# Nanobody design against an Id-2-like protein

The target is DNA-binding protein inhibitor Id-2-like protein.

Target sequence: MSHPDIDQLEVLLLFGNDSLRQGIKIHHDARPGLITAARKLHQAGLITAEDGGYLTDLGFEAAEHLSHIQGIIAAPN

Starting nanobody, numbered sequentially along the chain: QVQLQESGGGLVQAGGSLRLSCAASGSLSGDYRLTWYRQAPGKQREWVATMDSDGTTEYASSVEGRFTLSRDNAKNTVYLQMNSLKPEDTAVYYCNLFYGLRLYWGQGTQVTVSS

Computed backbone of the complex, before any changes:
């Protein structure tokens, strides 16, 4: 089953992995959980549009914190 | 560190079938989410199908009924059975693993469907 908080983290990580900074579009035919997650991230001010766009300054900050947490609690194989 | 390897791509005529594999190099202890995406030249990456570690699956409407996810836990491998292939299915197919608060990507496998 989809977990809305986990869906939001997945979307945030997709934006964090956009190394070319081309922006992300969550199309209307994407996985429904990602569509809902993108809307929630936009409502929280983390991305520039309901269907994606770019990380805002706050969104970038959130993605950096998530990366830091990854370093603290999970070691790469 | 998990590494992903896709295989099973190739050239096939419309109406044909292919089975893609995504094999994980490490042991997956705990929850994960494995997603197939595809990208045709000049287009945005498109969601295809997702399997969660509990076996739950979801499919994009453009592939539902034609594509089926399955897995072999002994081999740490998720399969995408693609039937009734159409030219619009032509793309590089990527597997993506969400595990341990990280995303892992394979290098992709080319699927070409000729009419």
């Amino acid at each position: 089953m989809s977990h809305p908080d986990i869906d939001q983290l997945e979307v945030l990580l997709l934006f964090g992995n956009d190394s070319l900074r081309q922006g992300i579009k969550i199309h209307h035919d994407a996985r429904p959980g990602l569509i809902t997650a993108a809307r929630k991230l936009h409502q929280a001010g983390l991305i520039t549009a309901e269907d994606g766009g770019y990380l805002t300054d706050l969104g970038f900050e959130a993605a950096e914190h998530l990366s830091h947490i990854q370093g603290i609690i999970a070691a790469p194989n | 560190q998990v590494q992903l390897q896709e295989s099973g791509g190739g050239l096939v005529q419309a109406g044909g079938s292919l089975r893609l594999s995504c094999a994980a190099s490490g042991s997956l202890s705990g929850d994960y989410r494995l997603t197939w995406y595809r990208q045709a030249p000049g287009k945005q990456r498109e969601w295809v199908a997702t399997m969660d570690s509990d076996g739950t699956t979801e499919y994009a409407s453009s592939v539902e009924g034609r594509f089926t996810l399955s897995r072999d836990n002994a081999k740490n491998t998720v399969y995408l059975q693609m039937n009734s292939l159409k030219p619009e299915d032509t793309a590089v197919y990527y597997c993506n693993l969400f595990y341990g608060l990280r995303l892992y990507w394979g290098q992709g496998t080319q699927v070409t469907v000729s009419s």

All complex structures here are predictions, and every effect on binding is computed from them rather than measured.

## Around target E10 and R31

Round 1 makes F98S in the binder's CDR3, and it scores far below the starting design. F98 lies against I6, E10 and L13 on the target's first helix, whereas the serine variant yields no reliable model of the complex. A small polar side chain probably leaves too much of that helix face uncovered. The starting design stays.

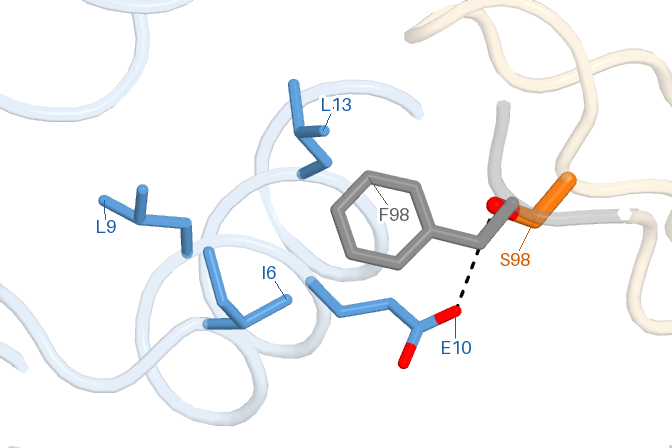
F98S beside target I6, L9, E10 and L13, with the old side chain in gray, the new one in orange and target residues in blue. Throughout, dashed lines are the polar contacts of just the one model drawn; the description keeps to bonds found in a majority of the models.

Round 2 tries D52E in CDR2, and predicted affinity is higher. The aspartate only grazes target M1, while the glutamate, with the same charge and an extra methylene, grazes target R31 instead. Framework residue Q44 also gains a hydrogen bond to target H27. Contact at position 52 is too light to explain much, so a small shift in the whole pose may be responsible. E52 is carried forward.

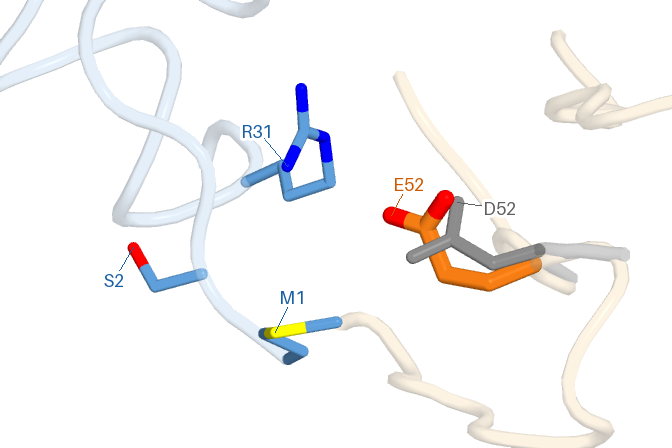
D52E with target M1, S2 and R31.

Round 3 combines T50Y in CDR2 with L101A and Y104D in CDR3, and the result falls far below the best design so far. Before the change, T50 rests on target R31, L101 touches target L66 and hydrogen-bonds through its backbone to target Q70, and Y104 brushes target A75 and P76. Afterwards no dependable pose is predicted. Crowding at 50, lost hydrophobic surface at 101 or the new charge at 104 could each contribute. None is kept.

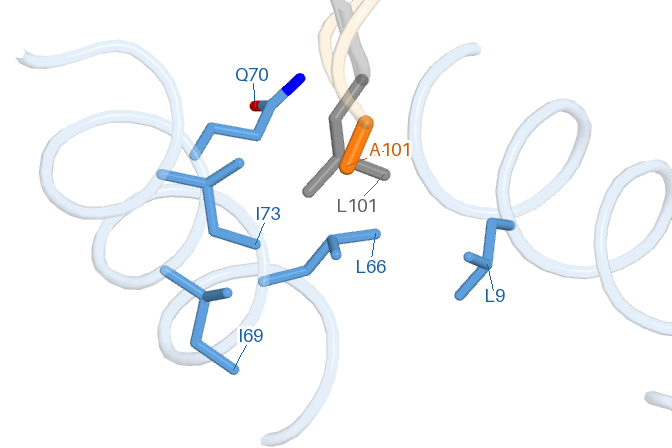
L101A with target L9, L66, I69, Q70 and I73.

In round 4, F98L scores above the best design so far. Leucine keeps the contact with target E10 but gives up the ring's contacts with I6 and L13, and binder R33 stops packing against target R31. The shorter contact list does not explain the gain. Taken with the serine result, it suggests that the site wants a hydrophobic side chain but accommodates leucine more easily than a rigid ring. L98 joins E52.

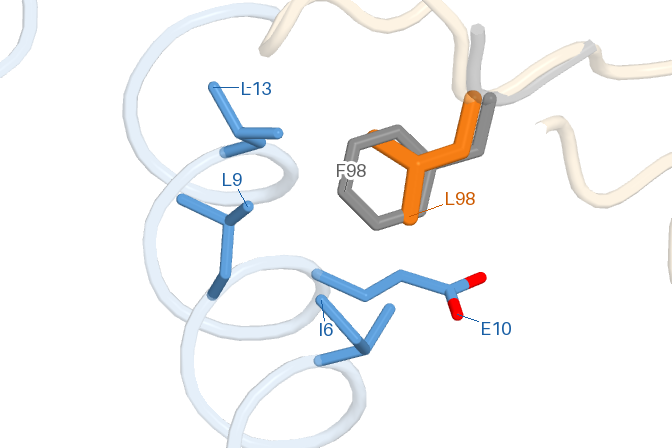
F98L with target I6, L9, E10 and L13.

## The CDR loops and the target's N-terminus

Round 5 brings in S29F in CDR1 along with Y99W and G100L in CDR3, and predicted affinity rises. Binder positions 29 and 99 have no persistent contact with the target before or after, and L100 only skims target I73.

The clearer changes are around target H3: binder R33 now hydrogen-bonds to its backbone, D54 forms a hydrogen bond with it, and T56 packs against it. Meanwhile, framework W47 loses contact with target A30. The larger side chains may reshape the loops or adjust the docking angle, but no single substitution can take the credit. All three are carried forward.

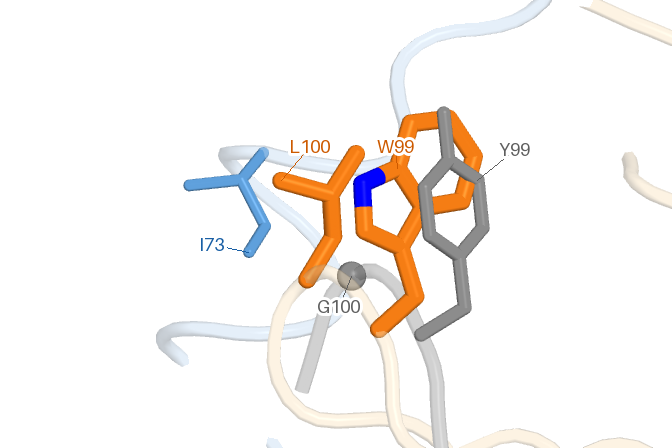
G100L and Y99W, shown with target I73.

Round 6 tests E52A, which scores below the best design so far. By now E52 lies against target H3, and alanine makes no lasting contact in its place. The interactions of binder R33, D54 and T56 with H3 disappear too, although W47 regains target A30. A side chain with some reach at 52 seems to help hold the target's N-terminal end, so E52 stays.

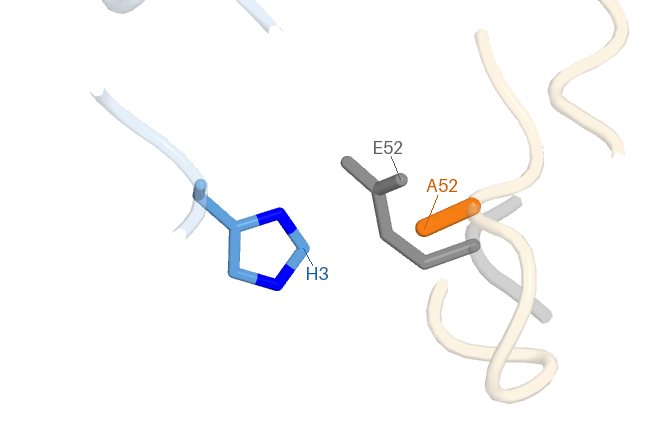
E52A with target H3.

## The charged patch at target R31

With E58S in CDR2, round 7 gives lower predicted affinity. E58 both lies along target R31 and forms a salt bridge with it, while the short, neutral serine hardly reaches it. Binder R33 also loses its hydrogen bond to the target H3 backbone, and W47 again touches target A30. Losing the charge partner for R31 is the likeliest cause, and E58 is retained.

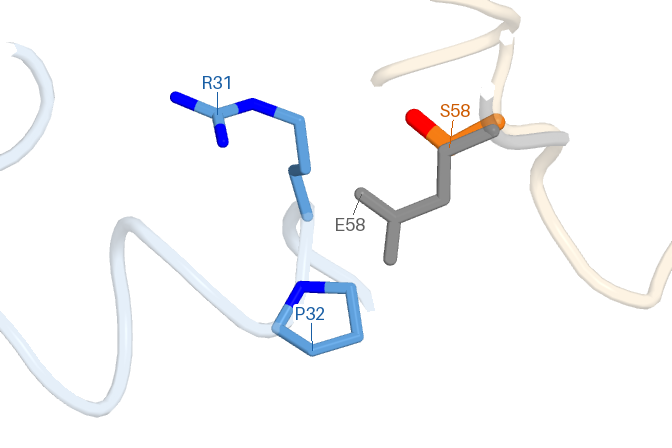
E58S with target R31 and P32.

Round 8 makes R33K, E58T and R102G together, one in each CDR, and scores far below the best design so far. R33 had been forming salt bridges with target D7 and E10, touching I6 and bonding to the H3 backbone. E58 had been paired with target R31, and R102 had been lying against target Q70 and bonding to its backbone. The variant has no trustworthy pose, so the loss cannot be divided among these sites. The set is dropped.

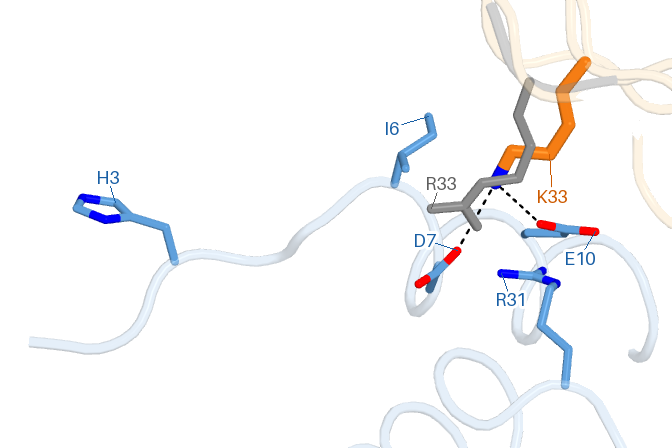
R33K with target H3, I6, D7, E10 and R31.

Round 9 combines D31N in CDR1 with E58R and R102G, and predicted affinity is much lower. Binder position 31 loses its faint contact with target M1. R58 hydrogen-bonds to target H3 and no longer pairs with target R31, whose charge it now shares. G102 loses the arginine's hold on target Q70 and only brushes that residue and L13.

The surroundings rearrange as well. Binder L101 trades its contact with target L66 and its backbone bond to Q70 for packing on Q70, while binder Y37 and Y104 hydrogen-bond to target E10 and Q70, respectively. These new bonds apparently do not make up for the losses, though no one substitution can be blamed. All three are discarded.

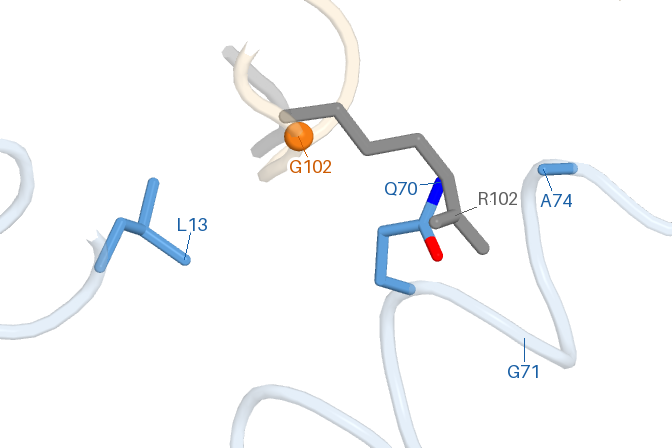
R102G with target L13, Q70, G71 and A74.

## CDR3 against the target's helices

Round 10 tries L98N, and it scores below the best design so far. Asparagine is close to leucine in size and replaces packing against target E10 with a hydrogen bond to it; W47 also recovers target A30. In a site flanked by target I6 and L13, that bond may not repay the cost of taking an amide out of water. This agrees with the serine result, and L98 stays.

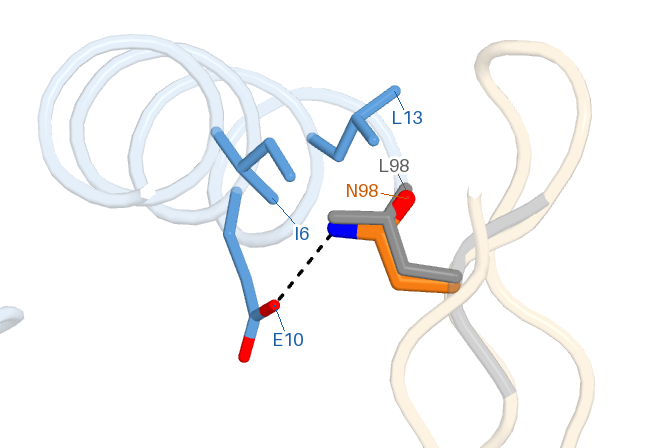
L98N with target I6, E10 and L13.

Predicted affinity also drops in round 11, with L101V. In the best design so far, L101 reaches into a hydrophobic patch formed by target L9, L66, I69 and I73. Valine keeps the backbone hydrogen bond to target Q70 and leans on that residue, but loses the patch, while W47 picks up target A30. Being shorter and branched nearer the backbone, valine probably cannot reach far enough. L101 is kept.

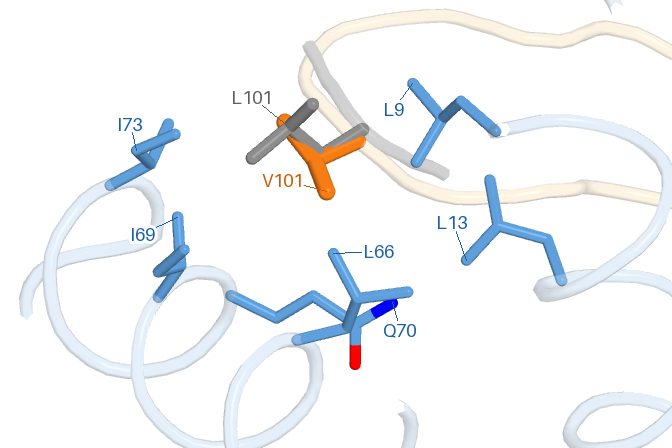
L101V with target L9, L13, L66, I69, Q70 and I73.

## Between the target's first helix and R31

Round 12 makes R33L in CDR1, which scores far below the best design so far. Leucine still touches target I6, but the salt bridges to D7 and E10 and the bond to the H3 backbone are gone. Binder D54 and T56 let go of target H3, and E58 stops packing on target R31. New contacts from W47 to target A30 and from E52 to target M1 do not compensate.

The substitution does remove a positive charge near target R31, but pairing with the acidic helix face appears to matter much more than that repulsion. R33 stays.

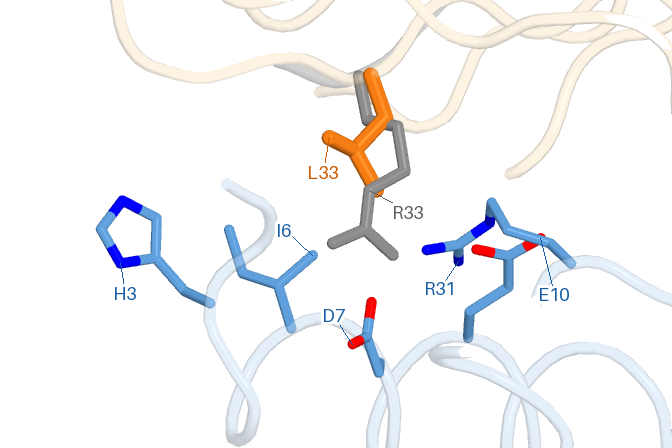
R33L with target H3, I6, D7, E10 and R31.

In round 13, T56W in CDR2 leaves predicted affinity about unchanged. Threonine and tryptophan both rest against target H3, and the much larger ring finds no additional partner. This suggests an edge position with spare room but little to gain from bulk. The design keeps T56.

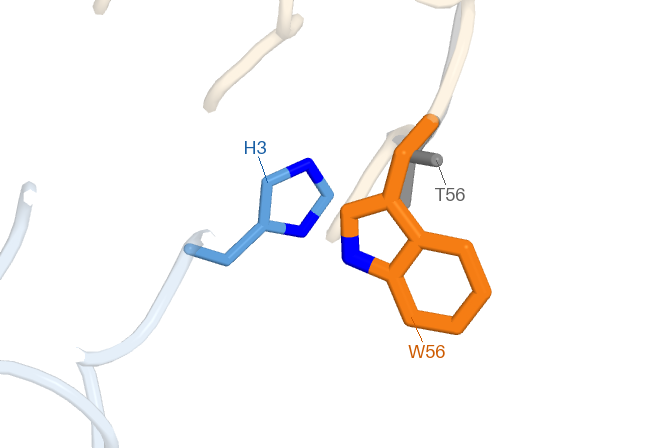
T56W with target H3.

Round 14 restores the original phenylalanine with L98F, and predicted affinity falls sharply. The ring again covers target I6, E10 and L13, where leucine packs only on E10. However, binder R33 loses target I6 and the H3 backbone and moves against target R31, while E52 loses H3 and W47 regains target A30.

The ring may be competing with R33 for the space beside I6, which would also account for round 4. More contact at one residue can come at a neighbor's expense. L98 is retained.

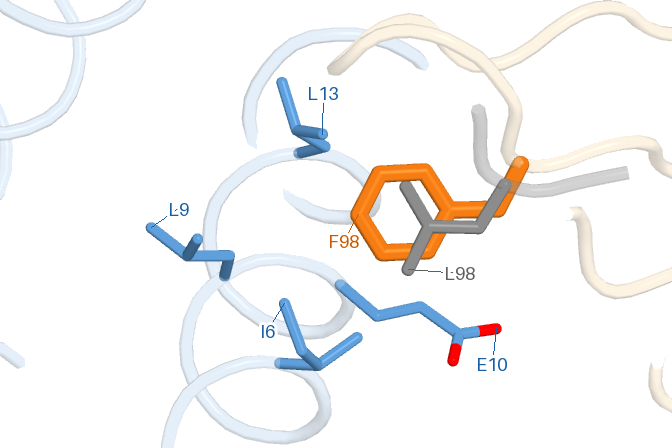
L98F with target I6, L9, E10 and L13.

Round 15 tests R33K alone, and it scores below the best design so far. Lysine keeps the salt bridges to target D7 and E10 and still sits near the like-charged R31, but it loses I6 and the H3 backbone. Binder E52, D54 and T56 all leave H3, with E52 turning to target M1 and a salt bridge with R31. W47 touches target A30 again.

The loss is smaller than with leucine, so charge probably supplies part of what R33 offers. Arginine's longer reach and broad, hydrogen-bonding guanidinium group plausibly supply the rest, and it stays.

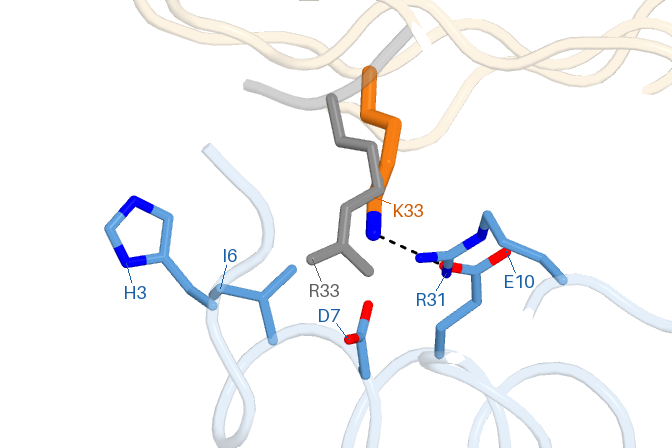
R33K with target H3, I6, D7, E10 and R31.

E52Y, in round 16, scores about level with the best design so far. In place of the glutamate's contact with target H3, tyrosine lies against target M1 and S2 and hydrogen-bonds to R31. The links from binder R33, D54 and T56 to H3 are lost, but D54 and T56 now bond to the M1 backbone, and D54 also packs on M1. One hold on the N-terminus seems to replace another, so negative charge at 52 looks dispensable. E52 is kept.

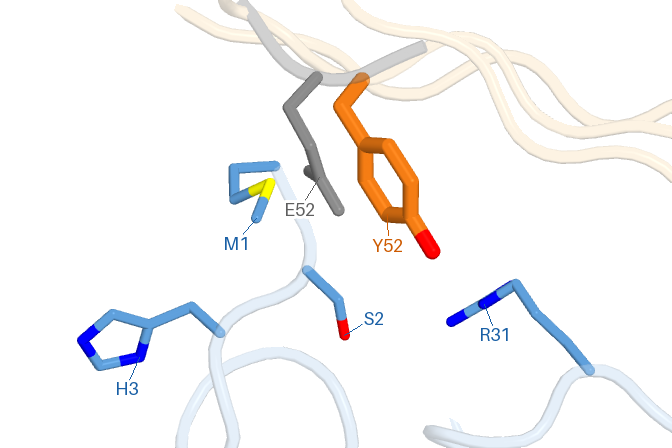
E52Y with target M1, S2, H3 and R31.

Round 17 makes T50R, and predicted affinity is lower. Like threonine, the arginine packs against target R31, but it puts a positive charge right beside it. Repulsion probably outweighs the added contacts of binder W47 with target A30 and L98 with target L13. T50 stays.

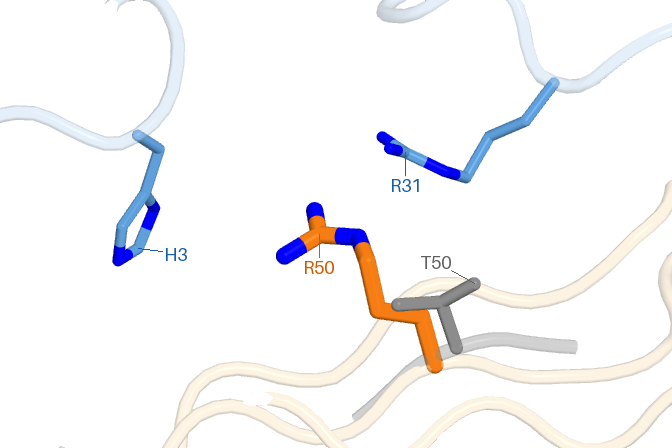
T50R with target H3 and R31.

## What this target wants from a binder

The best design overall comes from round 5 and carries S29F, D52E, F98L, Y99W and G100L. It scores far above the starting nanobody, although its predicted interface is only moderately confident.

Final sequence: QVQLQESGGGLVQAGGSLRLSCAASGSLFGDYRLTWYRQAPGKQREWVATMESDGTTEYASSVEGRFTLSRDNAKNTVYLQMNSLKPEDTAVYYCNLLWLLRLYWGQGTQVTVSS

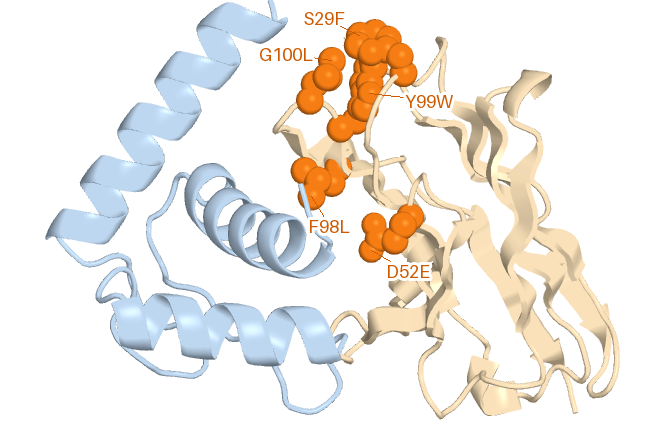
The final complex, with the target in pale blue, the binder in pale orange and side chains that differ from the start as orange spheres.

The predictions favor arginine at binder position 33, where it pairs with target D7 and E10 and also reaches I6 and H3. Around target R31, they favor glutamate at 58 and a small neutral residue such as threonine at 50. At the target's N-terminus, position 52 does better with a longer side chain, either glutamate or tyrosine, while 56 accepts threonine or tryptophan.

In CDR3, leucine is favored at 98, against target E10, and at 101, in the patch of target L9, L66, I69 and I73. Binder R102 on target Q70 and L103 on target L13 and L14 complete this side of the modelled interface, though neither is tested alone. F29, W99 and L100 are supported only as a group.

The predictions argue against phenylalanine or small polar residues at 98, shorter side chains at 101, replacing R33 with leucine or even lysine, and adding positive charge beside target R31.